Researcher: What surface of the target, Endonuclease-8 from Actinomycetes, does this nanobody cover?

Modeller: It covers one face of a helix, the neighbouring strands and a tryptophan-rich loop near the end of the chain. All structures and binding outcomes here are computed predictions, not measurements.

Researcher: The target sequence is: MRLDAAIGKLRLAAVPEGHSIHRLAARHAELFAGDKVHAASPQGRFAEGAARLAGTVLEGTEAYGKHLLHHYAGELTLHVHLGLYGKFADGPGEPPPPVGQVRLRLTSDLHWLDLRGPTACELLTPPEVAALRERLGPTRCAPTPTRPGRTPGSPAARRRSRRCCWTSPWWPARG

The starting nanobody, numbered sequentially rather than by an antibody scheme, is: QVQLQESGGGLVQAGGSLRLSCAASGNSYSLAKMGWYRQAPGKEREFVAAITRGGSTSYADSVKGRFTISRDNAKNTVYLQMNSLKPEDTAVYYCASLAVFYWGQGTQVTVSS

Structure prediction before any mutation:
Amino acid sequence: MRLDAAIGKLRLAAVPEGHSIHRLAARHAELFAGDKVHAASPQGRFAEGAARLAGTVLEGTEAYGKHLLHHYAGELTLHVHLGLYGKFADGPGEPPPPVGQVRLRLTSDLHWLDLRGPTACELLTPPEVAALRERLGPTRCAPTPTRPGRTPGSPAARRRSRRCCWTSPWWPARG
Amino acid sequence: QVQLQESGGGLVQAGGSLRLSCAASGNSYSLAKMGWYRQAPGKEREFVAAITRGGSTSYADSVKGRFTISRDNAKNTVYLQMNSLKPEDTAVYYCASLAVFYWGQGTQVTVSS
Repeated sequence: MRLDAAIGKLRLAAVPEGHSIHRLAARHAELFAGDKVHAASPQGRFAEGAARLAGTVLEGTEAYGKHLLHHYAGELTLHVHLGLYGKFADGPGEPPPPVGQVRLRLTSDLHWLDLRGPTACELLTPPEVAALRERLGPTRCAPTPTRPGRTPGSPAARRRSRRCCWTSPWWPARG
Repeated sequence: QVQLQESGGGLVQAGGSLRLSCAASGNSYSLAKMGWYRQAPGKEREFVAAITRGGSTSYADSVKGRFTISRDNAKNTVYLQMNSLKPEDTAVYYCASLAVFYWGQGTQVTVSS
């Protein structure tokens, strides 16, 4: 009996190739932006965060290096860092039973999204997002600098010189 | 990287129509989902409409049937056709890239009764 081919095919199908956080951000915006979401934490480890997200509108997403941000109404930002083993799955219609360690399940009328195994899954306020960006540095420079271009310069100069970070006039949620 | 230029705002009488335009530039993922948001005086910003590169649309309940979002992928331009306008549609309307969290400067729409 030949089991080797089945095992090999199953492994290839389970690992998405070439994904980037930018493509995930774009995909999640396509699926959910402009919609109110239902949110839950089937495994329980993000139950309080999911409760705060439930019923809010996803206003947009972005990638900041290898970090994914979802920006929701009410000045709530979901920050996800997948690490080596974290992954998303999504699909149309009703989600499957939440088998395994689902940290966060988002649903809308049309789509579902499951997050498993992230190294970070947390809600941030706008100042905390700013602190995250400061800690991480410019995103266009996410590639390791082959030549830092640092004469012994400050980190601020490095961020400025690349202009990798985008900024937007994000308005507060209150009037 | 992303640039959004809005036009088409102005003063219009209730029951009238107005068409907003947003000339956009950016890479393919930043333009994958575009939309319109609005903010009336003293109120929070609210979602109006969104459209994907493939043409899928979504609308806030308050504008369904009256507003139509569309896009021209060759020109990278997004449109909001607003019909049957009401005074409560008065707001600053913002074009947005929903995939990279970027907003334009906004264009004023004022609907007089």

What does the substitution L98E do in its CDR3?

Modeller: Predicted affinity decreases. The binder's Leu98 rests against target Ala33 and forms a backbone hydrogen bond with target Thr61. With glutamate, no reliable binding pose emerges. A negative charge probably suits this small nonpolar contact poorly, so the starting design remains the current lead.

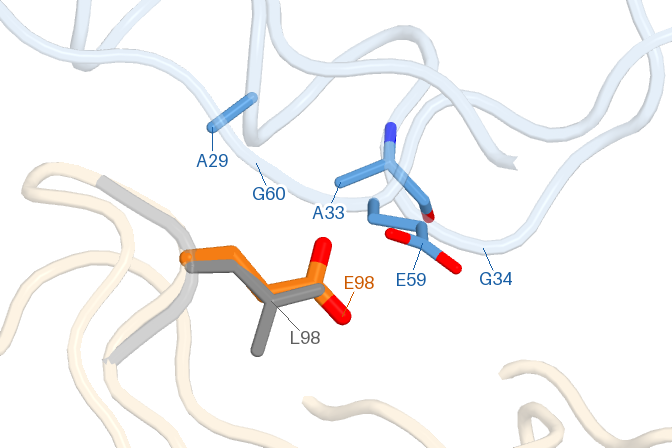
L98E overlaid on the starting pose near target Ala33 and Glu59, with the old side chain gray, the new one orange and target residues blue. Each close-up shows one of several predicted models, with close polar atoms joined by dashes; the text counts only contacts that most of the models share.

Researcher: What about L98T at the same position?

Modeller: Predicted affinity is essentially unchanged. The pose shifts, but threonine keeps both the contact with target Ala33 and the backbone bond to Thr61. A smaller, uncharged side chain seems able to do the same job here. The substitution is not carried forward.

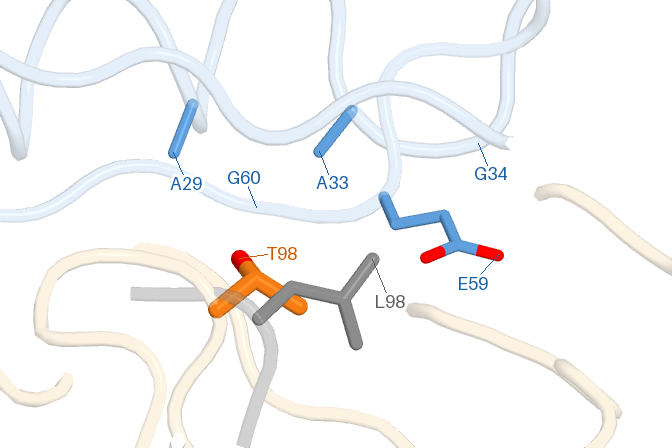
L98T beside target Ala33, Gly34 and Glu59.

Researcher: How does R53S in CDR2 fare?

Modeller: Predicted affinity increases greatly, and this design becomes the current lead. The binder's Arg53 has no consistent partner, and serine only grazes target Glu30. Elsewhere, binder Phe101 gains a contact with target Glu59 but loses one with Trp170. Binder Tyr29 also loses its hydrogen bond to target His22, and binder Thr52 no longer packs against Glu30. These contacts do not explain so large a gain, though removing a long, flexible, charged side chain with no partner may help the loop settle.

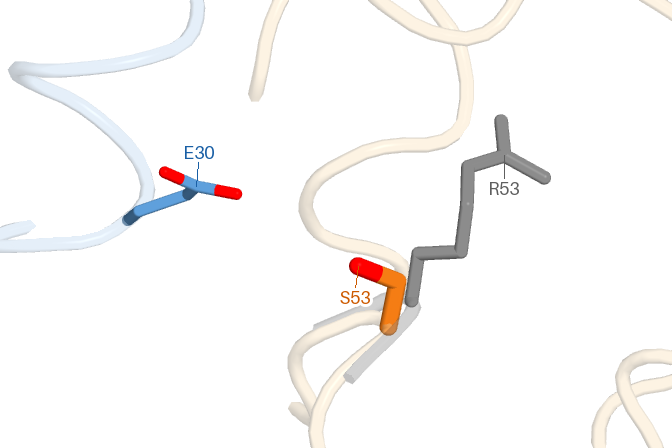
R53S near target Glu30.

Researcher: And its neighbour, with T52Y?

Modeller: That is expected to reduce affinity sharply. In the current lead, the binder's Thr52 just brushes target Glu30, whereas the tyrosine design has no dependable pose. The ring may be too bulky for the space beside the helix. A light contact need not mean there is room to grow.

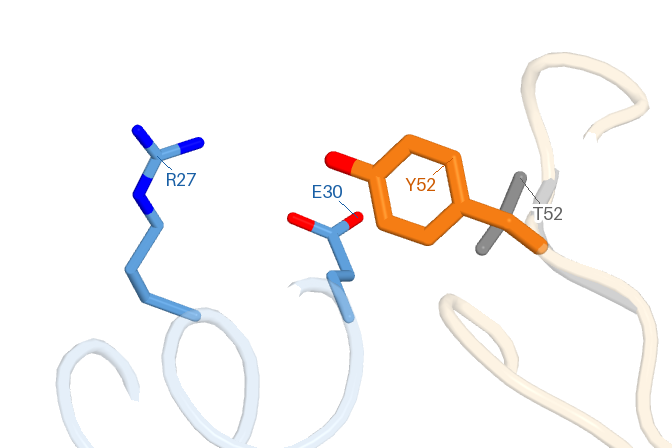
T52Y overlaid on the lead's pose near target Arg27 and Glu30.

Researcher: What happens with Y102P in CDR3?

Modeller: Predicted affinity decreases steeply. The binder's Tyr102 lies against target Trp166 and Thr167, and with proline the complex cannot be placed with confidence. Proline removes the aromatic surface and also restricts the backbone next to Phe101, which hydrogen-bonds to the target. Either effect could be responsible.

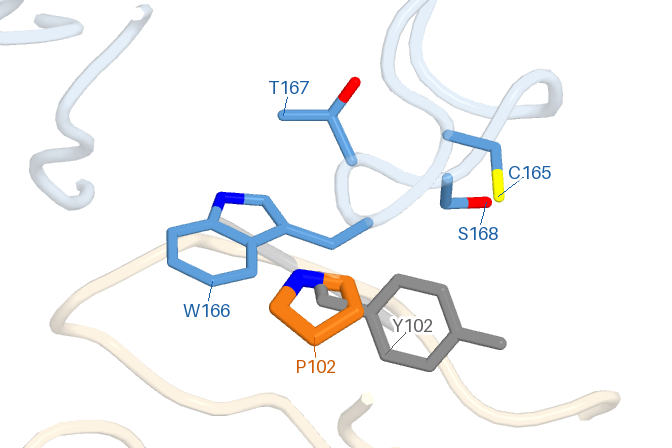
Y102P overlaid on the lead's pose near target Trp166 and Thr167.

Researcher: What does proline do earlier in that loop, as A99P?

Modeller: A large decrease in predicted affinity follows. The binder's Ala99 sits against Ala26 on the target helix, and the proline design finds no convincing pose. Position 99 lies between residues whose backbones bond to target Thr61. Proline has no amide hydrogen and little freedom to rotate, so it plausibly distorts this stretch.

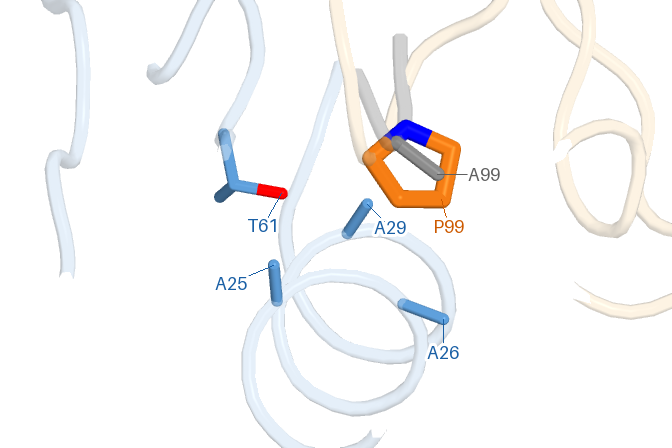
A99P overlaid on the lead's pose near target Ala26, Ala29 and Thr61.

Researcher: How about F101L, also in CDR3?

Modeller: It is expected to reduce affinity greatly. The binder's Phe101 covers target Glu59, Gly60 and His71 while its backbone bonds to Thr61. Leucine leaves the pose uncertain. Although it is also hydrophobic, it probably cannot replace a flat ring lying across the strands, where glycine's lack of a side chain leaves an open surface.

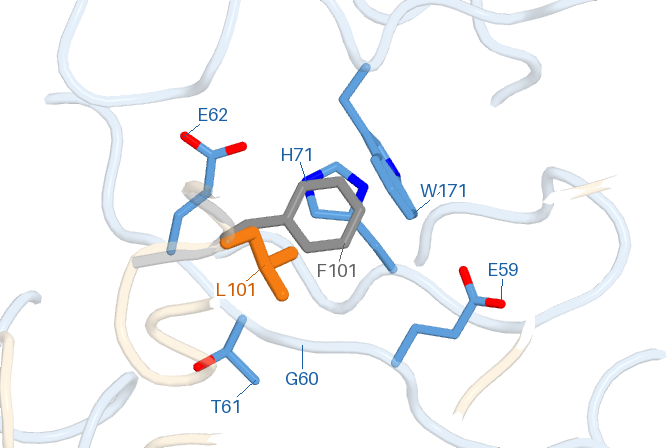
F101L overlaid on the lead's pose near target Glu59, Gly60, Thr61 and His71.

Researcher: Returning to position 98, what does L98I give?

Modeller: Predicted affinity decreases markedly. Leucine's contact with target Ala33 and backbone bond to Thr61 give way to a model with no trustworthy pose. Isoleucine branches closer to the backbone, but so does threonine, which is tolerated in the starting design. Branching combined with greater bulk may be the problem, though the contacts do not settle it.

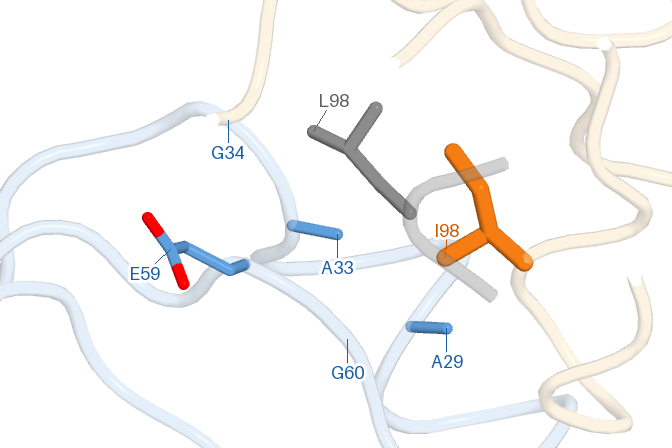
L98I beside target Ala29, Ala33 and Glu59.

Researcher: What is the effect of K33I in CDR1?

Modeller: This substitution is expected to reduce affinity substantially. The binder's Lys33 packs along target Ala29, Glu30 and Ala33 and hydrogen-bonds to the backbone of all three. With isoleucine, no clear pose is found. Exposed carbonyls at the end of a helix suit a positively charged amino group, and isoleucine's side chain can offer them no hydrogen bonds.

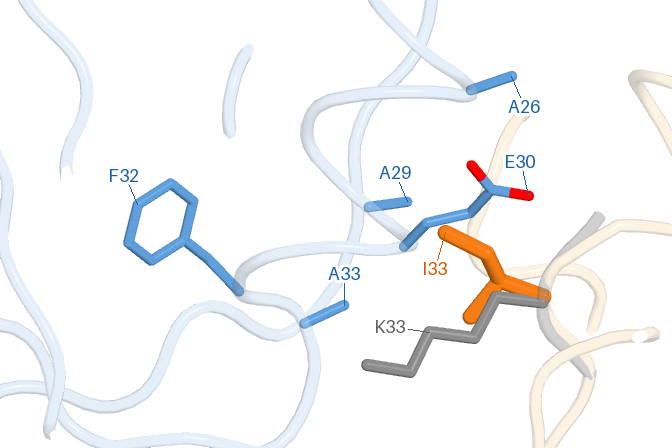
K33I overlaid on the lead's pose near target Ala29, Glu30 and Ala33.

Researcher: And S58D in CDR2?

Modeller: Predicted affinity decreases by a wide margin. The binder's Ser58 lightly touches target Ala33, Gly34 and Asp35, while the aspartate design lacks a reliable pose. The likely cause is repulsion, since the substitution brings a second negative charge close to Asp35.

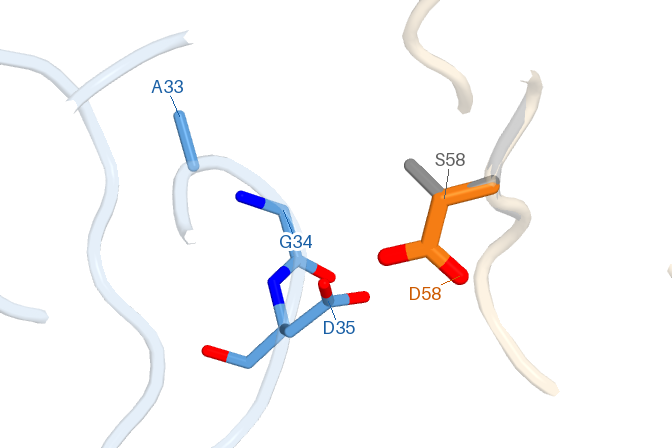
S58D overlaid on the lead's pose near target Ala33, Gly34 and Asp35.

Researcher: What does Y29M do in CDR1?

Modeller: It is expected to enhance affinity, and it joins R53S in the current lead. Tyrosine and methionine both pack against target Arg23 and Ala26. The pose shifts, and binder Ala32 loses its contact with target Glu30. Flexible methionine may fit the helix better than a rigid ring does, but the contacts alone do not account for the gain.

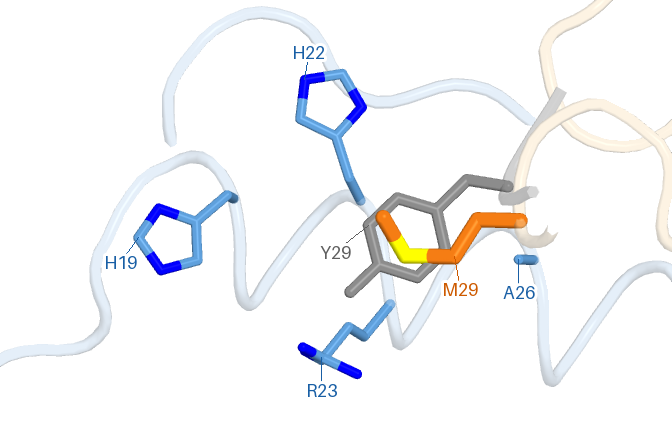
Y29M beside target His22, Arg23 and Ala26.

Researcher: From that design, how does L98Y do?

Modeller: Predicted affinity decreases strongly. The binder's Leu98 now touches both Ala33 and Glu59 of the target. Tyrosine keeps Ala33 and the backbone bond to Thr61, but loses Glu59, and the pose moves. Binder Phe101 and Trp103 gain contacts with target Trp170 and Pro172 respectively, while binder Ser58 loses its packing against Gly34 and its hydrogen bond to Asp35. The larger ring seems to push the nanobody into a less favorable position.

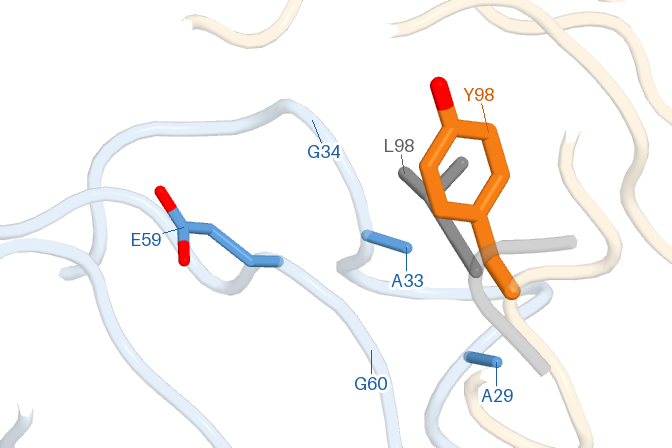
L98Y beside target Ala33, Gly34 and Glu59.

Researcher: What about S58G?

Modeller: The design shows a large decrease in predicted affinity. In the current lead, the binder's Ser58 packs against target Gly34 and hydrogen-bonds to Asp35. Glycine makes no lasting contact, and the pose shifts. Together with the aspartate result, this suggests that the position needs a small, neutral hydrogen-bond donor.

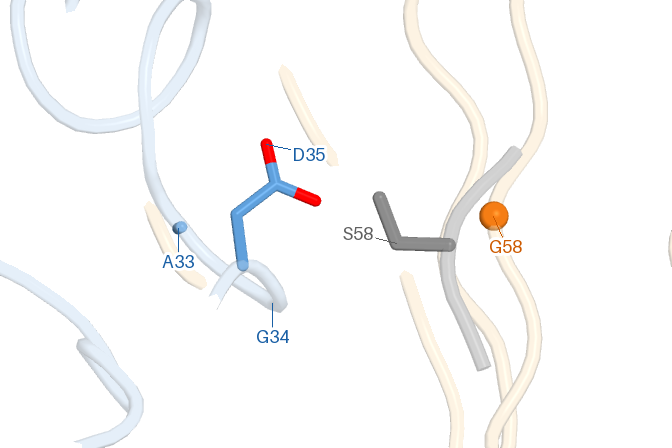
S58G near target Gly34 and Asp35.

Researcher: How does A32I in CDR1 turn out?

Modeller: Predicted affinity increases, so the current lead now carries A32I as well. The binder's Ala32 has no steady contact, whereas isoleucine reaches target Ala26 and Glu30, with some shift in pose. Those residues are one turn apart on the helix, and the larger nonpolar side chain probably fills the gap over the alanine and the glutamate's carbon chain.

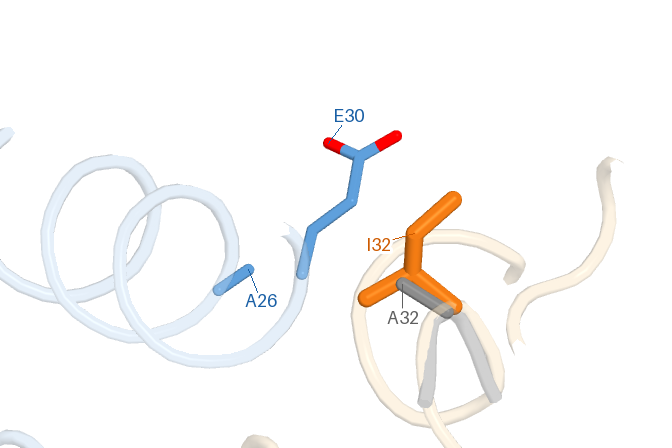
A32I beside target Ala26 and Glu30.

Researcher: What comes of A99S in CDR3?

Modeller: Predicted affinity stays about level. Serine rests against target Ala26 just as alanine does, and its hydroxyl adds no new bond. Unlike proline, it leaves the backbone unconstrained, which may be why it is tolerated. The current lead keeps alanine.

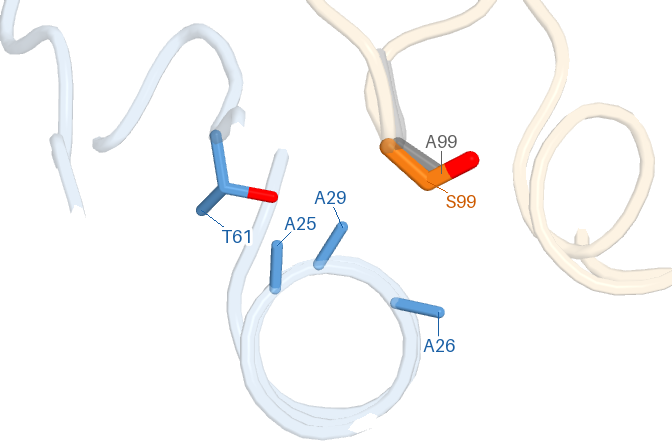
A99S near target Ala26, Ala29 and Thr61.

Researcher: And F101L, now that the lead has changed?

Modeller: Again it is expected to reduce affinity sharply. This time there is a pose to inspect: leucine keeps target Gly60 and His71 and picks up Glu62 and Trp170, but loses Glu59 and the backbone bond to Thr61. Binder Tyr94 gains a contact with target Trp171. However, binder Ser58 leaves Gly34, binder Leu98 leaves Glu59, and the salt bridge from binder Asp61 to target Lys36 disappears. The phenylalanine ring apparently helps hold the wider interface in place.

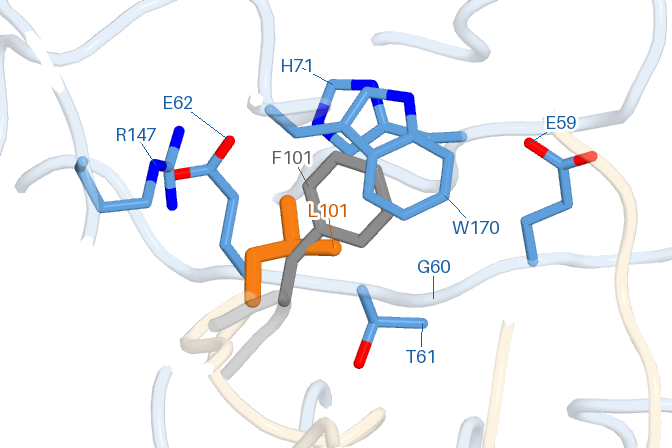
F101L near target Glu59, Gly60, Thr61, Glu62, His71 and Trp170.

Researcher: Which design is best overall?

Modeller: The one combining R53S, Y29M and A32I. Its predicted affinity is far higher than the starting design's, and its interface is modelled with confidence.

Its sequence is: QVQLQESGGGLVQAGGSLRLSCAASGNSMSLIKMGWYRQAPGKEREFVAAITSGGSTSYADSVKGRFTISRDNAKNTVYLQMNSLKPEDTAVYYCASLAVFYWGQGTQVTVSS

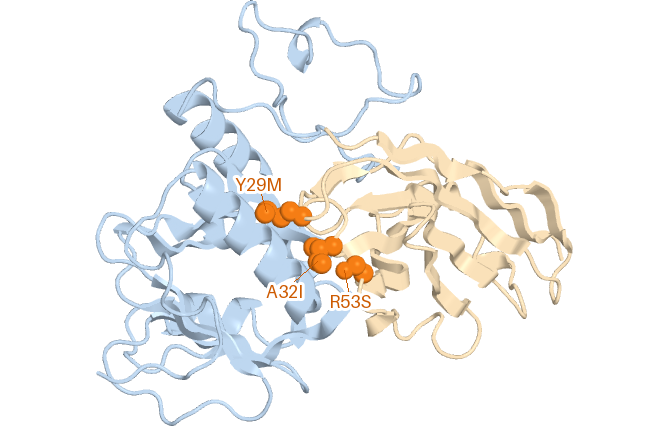
The whole final complex, with the target pale blue, the binder pale orange and the side chains that differ from the start as orange spheres.

Researcher: So what does this target want from a binder?

Modeller: Along the helix, the predictions favor nonpolar packing from CDR1, with binder Met29 against target His22, Arg23 and Ala26, and binder Ile32 against Ala26 and Glu30. They also favor lysine at binder position 33, bonding to the backbone at the helix end.

In CDR3, the backbones of Leu98, Val100 and Phe101 all bond to target Thr61. The preferred side chains are leucine at 98 (threonine is comparable in the starting design), alanine or serine at 99, phenylalanine at 101 and tyrosine at 102. In CDR2, serine is favored at both 53 and 58, the latter bonding to target Asp35.

The framework contributes too, although no substitution probes it. Binder Tyr37 and Arg45 engage target Glu59 and Trp171, binder Phe47 covers Gly34, binder Asp61 pairs with Lys36, and binder Trp103 meets Trp170 and Trp171. Binder Glu44 lies near the like charge of target Glu75, a possible weak point.

The predictions argue against acidic residues at binder positions 58 and 98, tyrosine at 52 or 98, and proline at 99 or 102. They also disfavor glycine at 58, isoleucine at 33 or 98, and leucine at 101, so hydrophobicity alone is a poor guide to what fits this surface.